The target is ATPase P from the Terrabacteria group.

Target sequence: MLTIEIPGRFTLNLSYLVMDYNGTVAVDGKLLPGVKELLEELSKNLKIYVLTRDTFGKVKEELSLLPYVEVVIVGDPGAPEKLEFIKKLGAEKTVAIGNGYNDRLMLKEAALGILVIEEEGASIEALLNADIVVKSPLDALKLLTNNDRMVATLRC

Starting minibinder sequence: SEDDREFLAELRELRRRAAEIVAAEPDDDSSWLRFLVDARFLRKRFRGKLSPASRRLYERFEAAFIRAFREARRERARRS

Folding the sequences together gives this model.
């Protein structure tokens, strides 16, 4: 369990990390550099799920060296299926990371929703559903490993 | 309940802060978005603890705030 305490406001007690695969932690089907090490650290306190549409098993193959990551297949339209997955886990114990319109429902429902934007031009619809916005997937994961930085981010 | 009373007291403060944004910072998208995050964290803190009436009051407040935000953005666009 990962605990984030915001002095004088609230405490988050997180058991689950749920992430979209492509455009969040991977580009062209391959994990971004540094993601593996951060996920390994986070796995000590969080059960990690990666959501994908890849029914052909390529994502499972790419993640085969990360046995602590569970790959979950989601269909179309993805947003309601991602939402239902979060609800089944316990949304109040879940941090969700996504990068697009199809993540908006799970980002809003999760205890903490983090939107990754690599470039300008996030739609207002995506921004309206996120609790935190970051410019890279590594920044999202680093916030979860650094309580003081997370507290500073949420106070702004 | 005690949870409902605490929530409604904090919601009253949020309504006051929302009015300040509308009056003083209507063109600053960041002020609106940061406030919405604060409002939703209040709602999340009371997840599963509120009466249906309190939940509906929050949802009406959030919907009204988002409508005001969209309206402010449309008005700003007309001025450009």
């Amino acid at each position: 369990m990962l605990t984030i305490e915001i002095p004088g406001r609230f405490t988050l007690n997180l058991s689950y990390l749920v992430m979209d695969y492509n455009g969040t932690v991977a580009v062209d089907g391959k994990l971004l550099p540094g993601v593996k090490e951060l996920l390994e650290e986070l796995s000590k306190n969080l059960k990690i799920y990666v959501l994908t549409r890849d029914t052909f098993g390529k994502v499972k193959e790419e993640l085969s060296l990360l046995p602590y990551v569970e790959v979950v297949i989601v269909g179309d339209p993805g947003a309601p299926e991602k939402l239902e997955f979060i609800k089944k886990l316990g949304a109040e114990k879940t941090v969700a990371i996504g990068n697009g319109y199809n993540d908006r429902l799970m980002l809003k429902e999760a205890a903490l929703g983090i939107l990754v934007i690599e470039e300008e031009g996030a739609s207002i619809e995506a921004l309206l559903n996120a609790d935190i916005v970051v410019k890279s997937p590594l920044d999202a994961l680093k916030l979860l490993t650094n309580n003081d930085r997370m507290v500073a981010t949420l106070r702004c | 309940s005690e949870d409902d009373r605490e929530f409604l007291a904090e919601l009253r403060e949020l309504r006051r802060r929302a009015a300040e944004i509308v009056a003083a910072e209507p063109d600053d998208d960041s002020s609106w978005l940061r406030f919405l995050v604060d409002a939703r964290f209040l709602r999340k803190r009371f997840r599963g603890k509120l009466s249906p009436a309190s939940r509906r009051l929050y949802e009406r407040f959030e919907a009204a705030f988002i409508r005001a935000f969209r309206e402010a953005r449309r008005e700003r666009a007309r001025r450009s």

The structures here are computed, and every effect on binding is a prediction drawn from them, not a measurement.

## Round 1: Position 40

We begin on the binder's second helix, changing Arg40 to Asn. The arginine hydrogen-bonds to the backbone of target Leu128, but it also lies against target Lys108, another positive charge.

The predicted effect is strongly positive, and this design becomes our baseline, the one to beat. Asn40 only grazes target Lys108 and Asp131, while binder Arg43 gains a hydrogen bond to the Lys108 backbone and a salt bridge with target Glu109. Removing the repulsion probably lets this stretch of helix settle more comfortably.

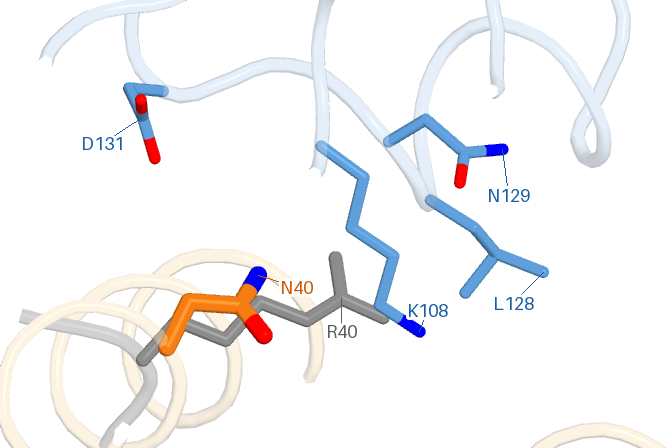
Arg40 to Asn near target Lys108, Leu128 and Asp131, with the old side chain in gray, the new one in orange and target residues in blue. Dashes in these pictures mark polar contacts in a single prediction; only those that persist from model to model count as bonds in the text.

## Round 2: Positions 37, 45 and 69

Keeping Asn40, we try Val37 to Lys and Arg45 to Gln on the second helix, with Phe69 to Val on the third. Val37 rests against target Asp131, Arg45 has no lasting partner, and Phe69 covers target Ile124 and Leu128.

This variant underperforms the baseline in silico by a wide margin. Lys37 hydrogen-bonds to the target backbone at Leu127 and Ala130, but Val69 makes no stable contact. Binder Arg70 and Arg73 also let go of target Glu125 and Ile124, respectively. A loosened third helix is a plausible cause, though we cannot separate the mutations.

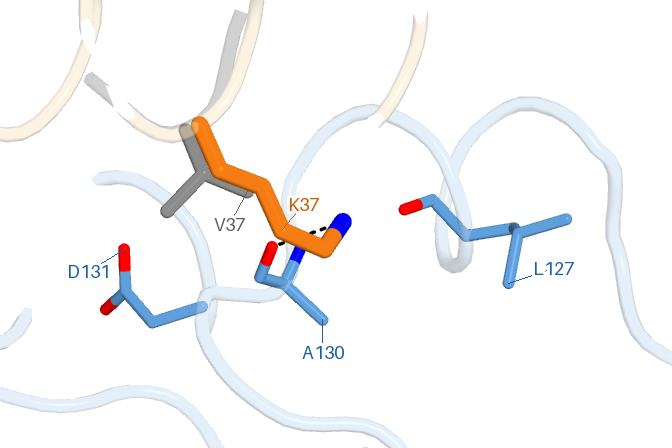
Val37 to Lys, with target Leu127, Ala130 and Asp131.

## Round 3: Position 41

Next comes Phe41 to Leu. The ring projects from the second helix to meet target Phe10, Asp131 and Leu154.

Here the predicted effect is strongly negative. Of those partners, leucine keeps only Asp131. Binder Lys44 picks up a hydrogen bond to the backbone of target Lys108, but binder Arg43 loses its salt bridge. In this setting, the smaller side chain seems unable to reach the hydrophobic patch that the ring covers.

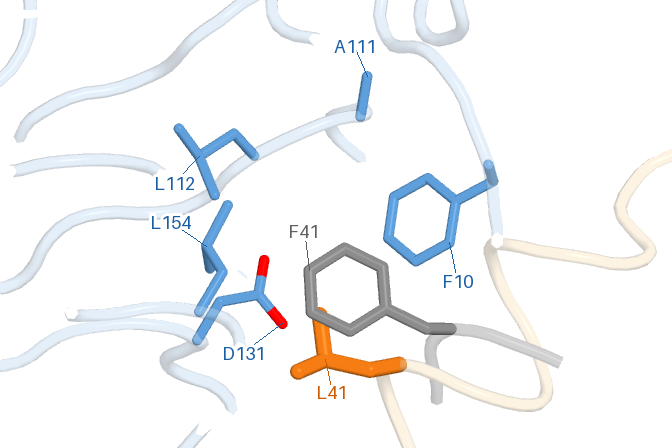
Phe41 to Leu, with target Phe10, Asp131 and Leu154.

## Round 4: Position 37

What about Val37 to His on its own? The baseline's valine leans on target Asp131, with a side chain that cannot form hydrogen bonds.

The mutant underperforms in silico. His37 sits against target Ala130 and hydrogen-bonds to the backbone there and at Leu127, and binder Asn40 gains backbone bonds too. Farther along, however, binder Arg43 trades its salt bridge for a spot near the positive target Lys108, while binder Lys44 and Arg47 lose touch with target Ala111 and Glu92, respectively. Those losses may outweigh the local gains.

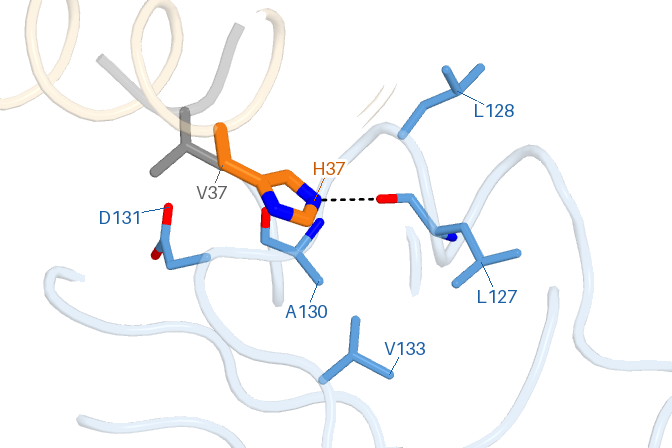
Val37 to His, with target Leu127, Leu128, Ala130 and Asp131.

## Round 5: Positions 45, 47 and 66

Now we combine Arg45 to Trp, Arg47 to Lys and Ile66 to Val. Arg45 has no regular partner. Arg47, in the loop after the second helix, touches target Ala91 and Glu92, and holds Glu109 through a salt bridge and a backbone hydrogen bond. Ile66, on the third helix, meets target Leu128.

The predicted effect is negative, and large. The modeling cannot place this binder reliably, so we have no new contacts to read. Disturbing the well-connected Arg47 is a reasonable suspicion, but this round cannot assign blame.

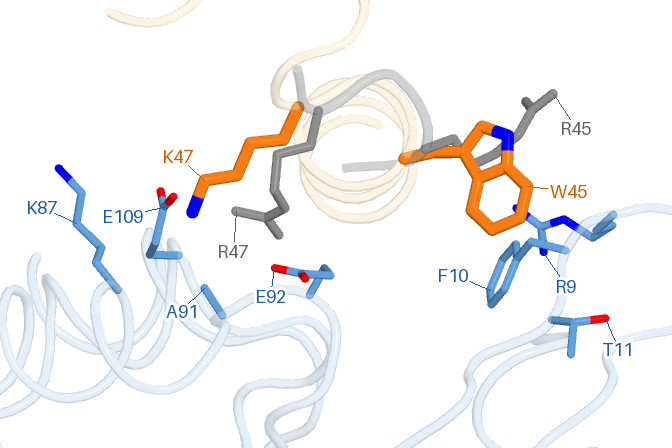
Arg47 to Lys and Arg45 to Trp, overlaid on the baseline's pose, with target Arg9, Phe10, Glu92 and Glu109.

## Round 6: Position 44

Back on the second helix, the mutation is Lys44 to Gln. The lysine forms a salt bridge with target Asp131, hydrogen-bonds to the backbone of Ala110 and lies along Ala111.

In silico, the variant underperforms badly, with no dependable placement on the target. Glutamine can still donate hydrogen bonds, but it is shorter and neutral. The site probably needs a positive charge that reaches the aspartate and the nearby backbone together.

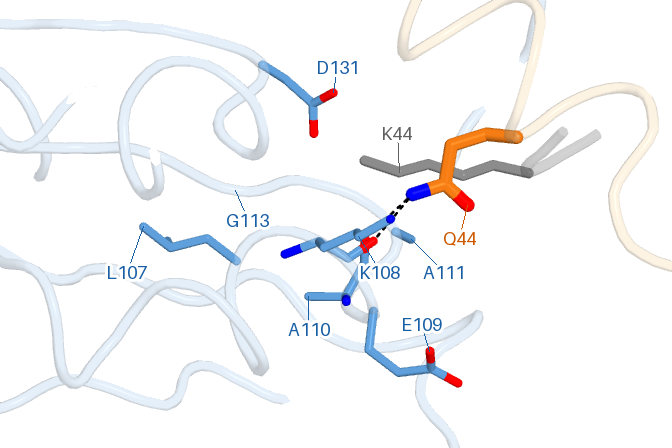
Lys44 to Gln, with target Ala110, Ala111 and Asp131.

## Round 7: Positions 41, 47 and 66

This round brings Phe41 to His, Arg47 to Ser and Ile66 to Gln. Recall that Phe41 meets target Phe10, Asp131 and Leu154, Arg47 pairs with target Glu109, and Ile66 touches target Leu128.

Together they have a strongly negative predicted effect, and the binder's position becomes uncertain. Hydrophobic side chains turn polar just as a charged anchor disappears, and any of these changes could be responsible.

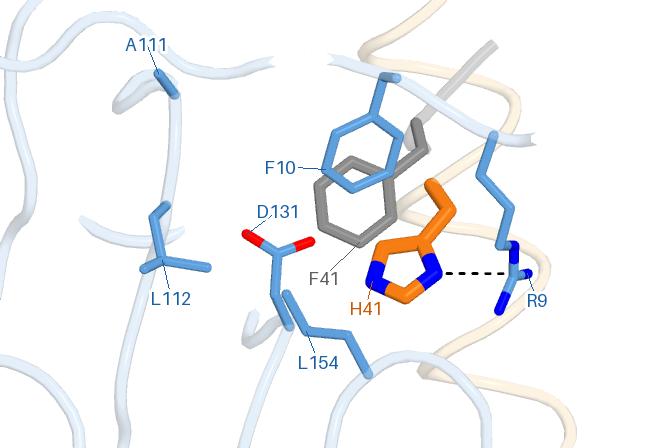
Phe41 to His, with target Phe10, Asp131 and Leu154.

## Round 8: Position 47

Here is Arg47 to Lys alone. The loop arginine lies across target Ala91, Glu92 and Glu109, engaging both the side chain and the backbone of Glu109.

The lysine version greatly underperforms the baseline in silico, and no trustworthy complex emerges. So this mutation is enough to reproduce the loss in round 5. Charge alone apparently does not suffice: arginine's broad, flat guanidinium group can donate hydrogen bonds in an arrangement that lysine may not match.

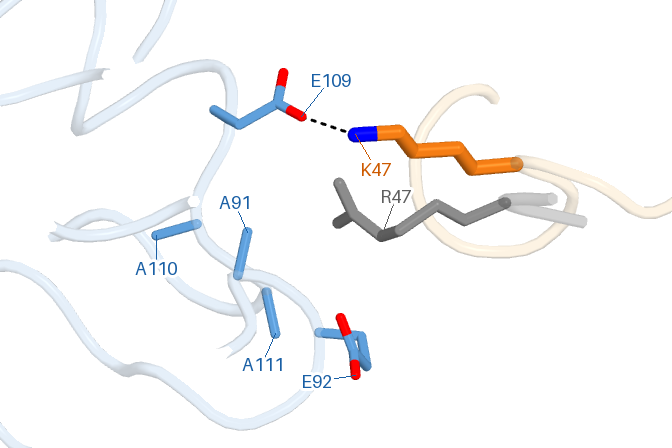
Arg47 to Lys, with target Ala91, Glu92 and Glu109.

## Round 9: Position 43

We turn to Arg43 to Tyr, on the second helix. In the baseline, this arginine bonds to the backbone of target Lys108 and pairs with Glu109.

A large negative effect is predicted, and the modeling cannot settle on a bound arrangement. Tyrosine has no positive charge to offer the glutamate, and its rigid ring may fit poorly where a flexible chain sits. Without reliable contacts, we cannot tell whether charge or shape matters more.

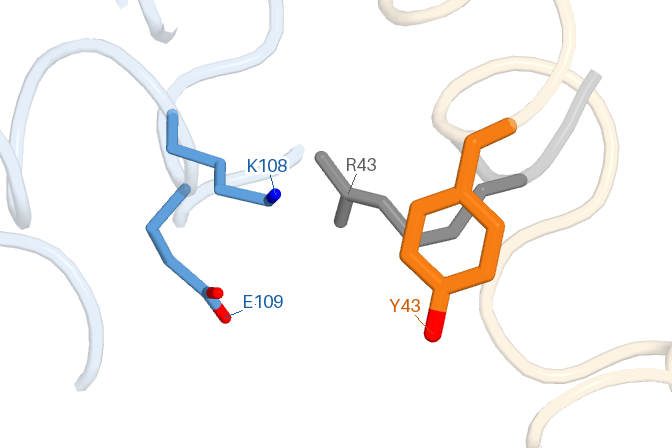
Arg43 to Tyr, with target Lys108 and Glu109.

## Round 10: Position 66

Now take Ile66 to Val by itself. This third-helix isoleucine nestles against target Leu128.

The predicted effect is essentially neutral, and the baseline keeps its isoleucine. Valine still reaches Leu128. Both side chains are branched and hydrophobic, so the extra carbon seems dispensable, and this mutation is unlikely to explain round 5.

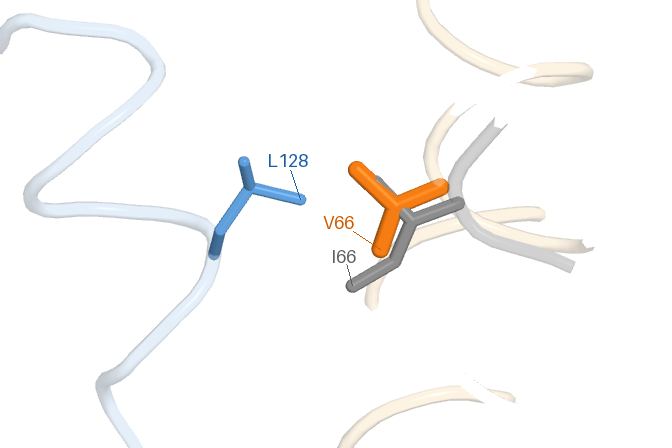
Ile66 to Val, with target Leu128.

## Round 11: Positions 37, 41 and 62

Val37 to His and Phe41 to Leu return, joined by Glu62 to Arg on the third helix. Val37 touches target Asp131, Phe41 spans target Phe10, Asp131 and Leu154, and Glu62 makes a salt bridge with target Lys108.

The combination outperforms the baseline in silico, and all three mutations carry forward. His37 bonds to the backbone of target Leu127 and rests on Ala130 and Asp131. Leu41 reaches target Leu154 as well as Asp131. Arg62, despite sitting near target Lys108, hydrogen-bonds to target Asn129 and the Leu128 backbone. Elsewhere in the binder, Asn40 gains bonds to the target backbone at Leu128 and Ala130, and Lys44 at Leu107, while Arg43 loses its polar links and Leu33 leaves target Leu128.

Notice that His37 and Leu41 each underperform alone. The trio may seat the binder differently, favoring backbone hydrogen bonds, but Arg62 is untested by itself, so the credit belongs to the combination.

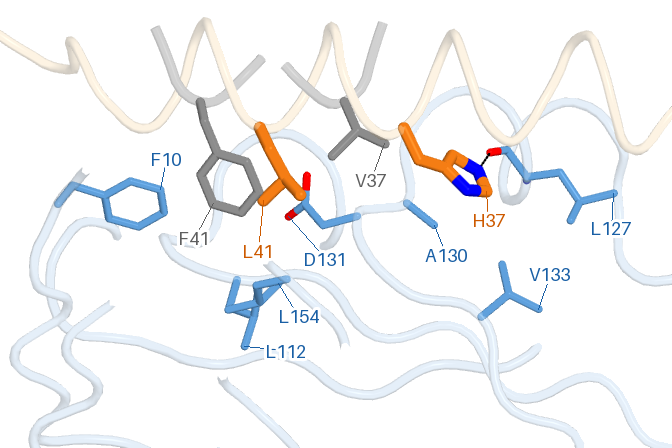
Phe41 to Leu and Val37 to His, with target Phe10, Leu127, Ala130, Asp131 and Leu154.

## Round 12: Positions 37, 62 and 70

From this new baseline, we make His37 to Val, Arg62 to Asp and Arg70 to Tyr. His37 and Arg62 hydrogen-bond to the target stretch from Leu127 to Asn129, while Arg70, on the third helix, only brushes target Glu125 and Leu128.

The predicted effect is sharply negative, with no credible placement of the binder. Valine cannot replace histidine's hydrogen bond, and aspartate is probably too short to stand in for arginine. That could unravel the network, though the tyrosine may also contribute.

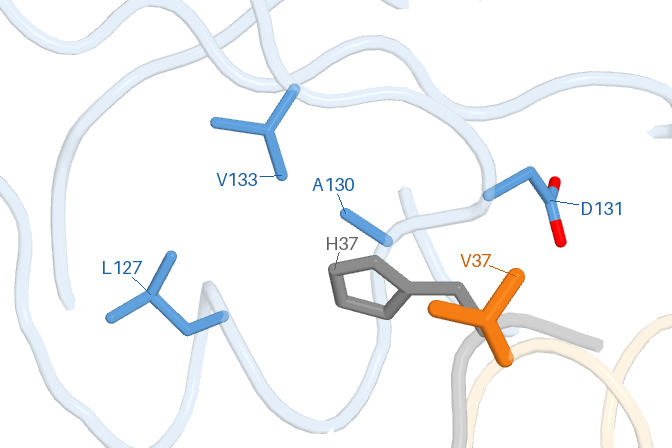
His37 to Val, with target Leu127, Ala130 and Asp131.

## Round 13: Position 32

Consider Trp32 to Tyr, near the start of the second helix. The tryptophan makes no consistent contact with the target.

This one underperforms in silico. Tyrosine finds no target partner either. Binder Glu10 gains a salt bridge with target Arg9, and binder His37 slips off target Ala130. The contacts do not clearly explain the result; perhaps the larger ring supports the binder's own fold.

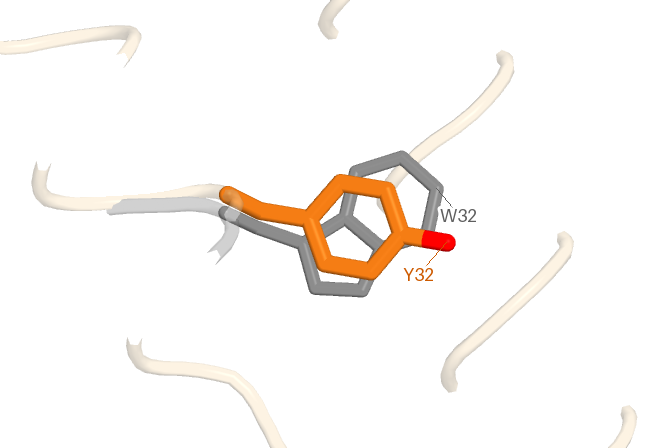
Trp32 to Tyr, with no target residue near enough to draw.

## Round 14: Position 36

One helical turn along, we change Leu36 to Asp. The leucine presses against target Leu128.

The predicted effect is heavily negative, and the modeled complex is too uncertain to interpret. The likely reason is that aspartate gives up a hydrophobic contact and must shed water to bury its charge against a leucine, which offers nothing in return.

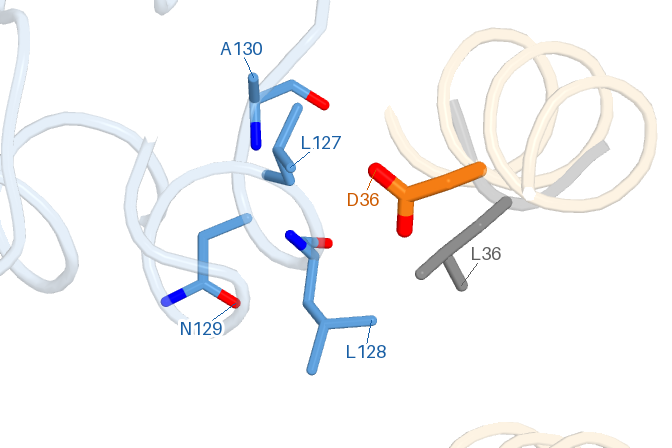
Leu36 to Asp, overlaid on the baseline's pose, with target Leu127, Leu128, Asn129 and Ala130.

## Round 15: Position 40

Next is Asn40 to Thr. In the current baseline, the asparagine hydrogen-bonds to the target backbone at Leu128 and Ala130.

Threonine underperforms severely in silico, leaving the binding geometry unresolved. It is polar too, but it is shorter and branches close to the backbone, so it probably cannot bridge the same groups. Avoiding arginine's charge seems to be only part of what this position needs.

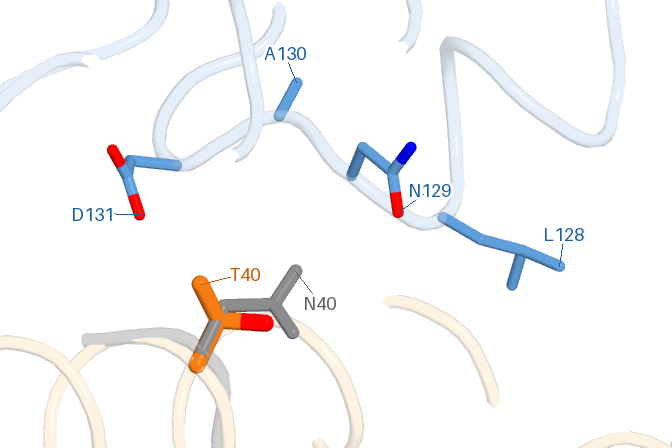
Asn40 to Thr, with target Leu128, Asn129, Ala130 and Asp131.

## Round 16: Position 10

Over on the first helix, we try Glu10 to Gln. The glutamate makes only glancing contact with target Arg9.

In silico, the variant performs about level with the baseline, so Glu10 stays. Glutamine has no persistent partner on the target, which suggests that this peripheral charge contributes little.

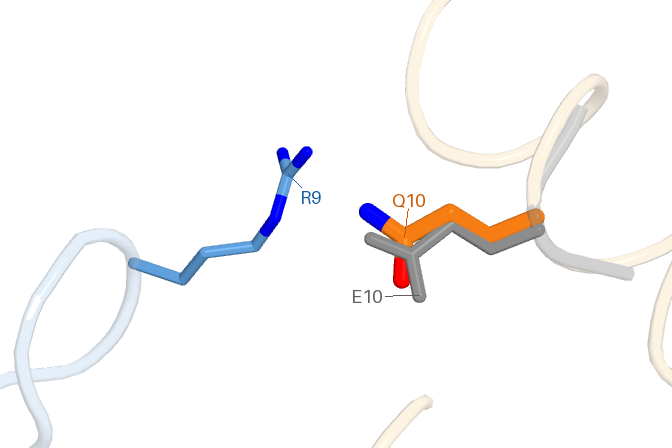
Glu10 to Gln, with target Arg9.

## What the predictions favor

The best design overall comes from round 11 and far outperforms the starting binder in silico. It carries Val37 to His, Arg40 to Asn, Phe41 to Leu and Glu62 to Arg.

Final sequence: SEDDREFLAELRELRRRAAEIVAAEPDDDSSWLRFLHDANLLRKRFRGKLSPASRRLYERFRAAFIRAFREARRERARRS

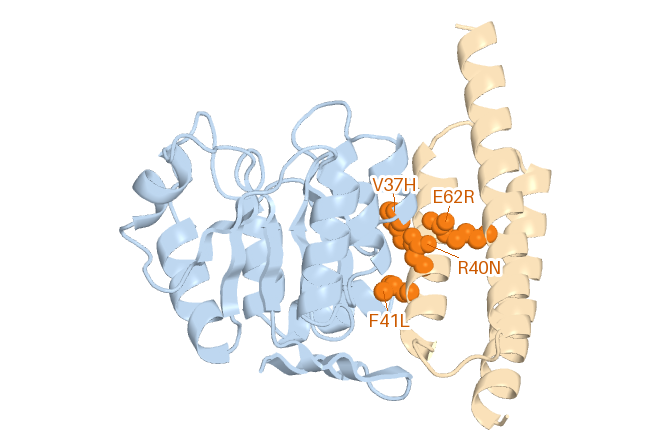
The whole final complex, with the target in pale blue, the binder in pale orange and the side chains that differ from the start as orange spheres.

So what does this target want? The predictions favor hydrophobic cover for target Ile124, Leu127 and Leu128, supplied by binder Leu33, Leu36, Phe69 and Ile66, where valine also serves. Beside that patch, they favor side chains that hydrogen-bond to the target's backbone: Asn40, and His37 and Arg62 as a set with the hydrophobic Leu41. Without that set, valine at 37 and phenylalanine at 41 fare better. They also favor well-placed positive charges, with binder Lys44 at target Asp131 and binder Arg47 at target Glu109.

The predictions argue against arginine at binder position 40 beside target Lys108, aspartate at 36, and tyrosine at 32 or 43. They also warn against trusting lookalikes at the polar anchors: threonine at 40, glutamine at 44 and lysine at 47 all carry large predicted costs.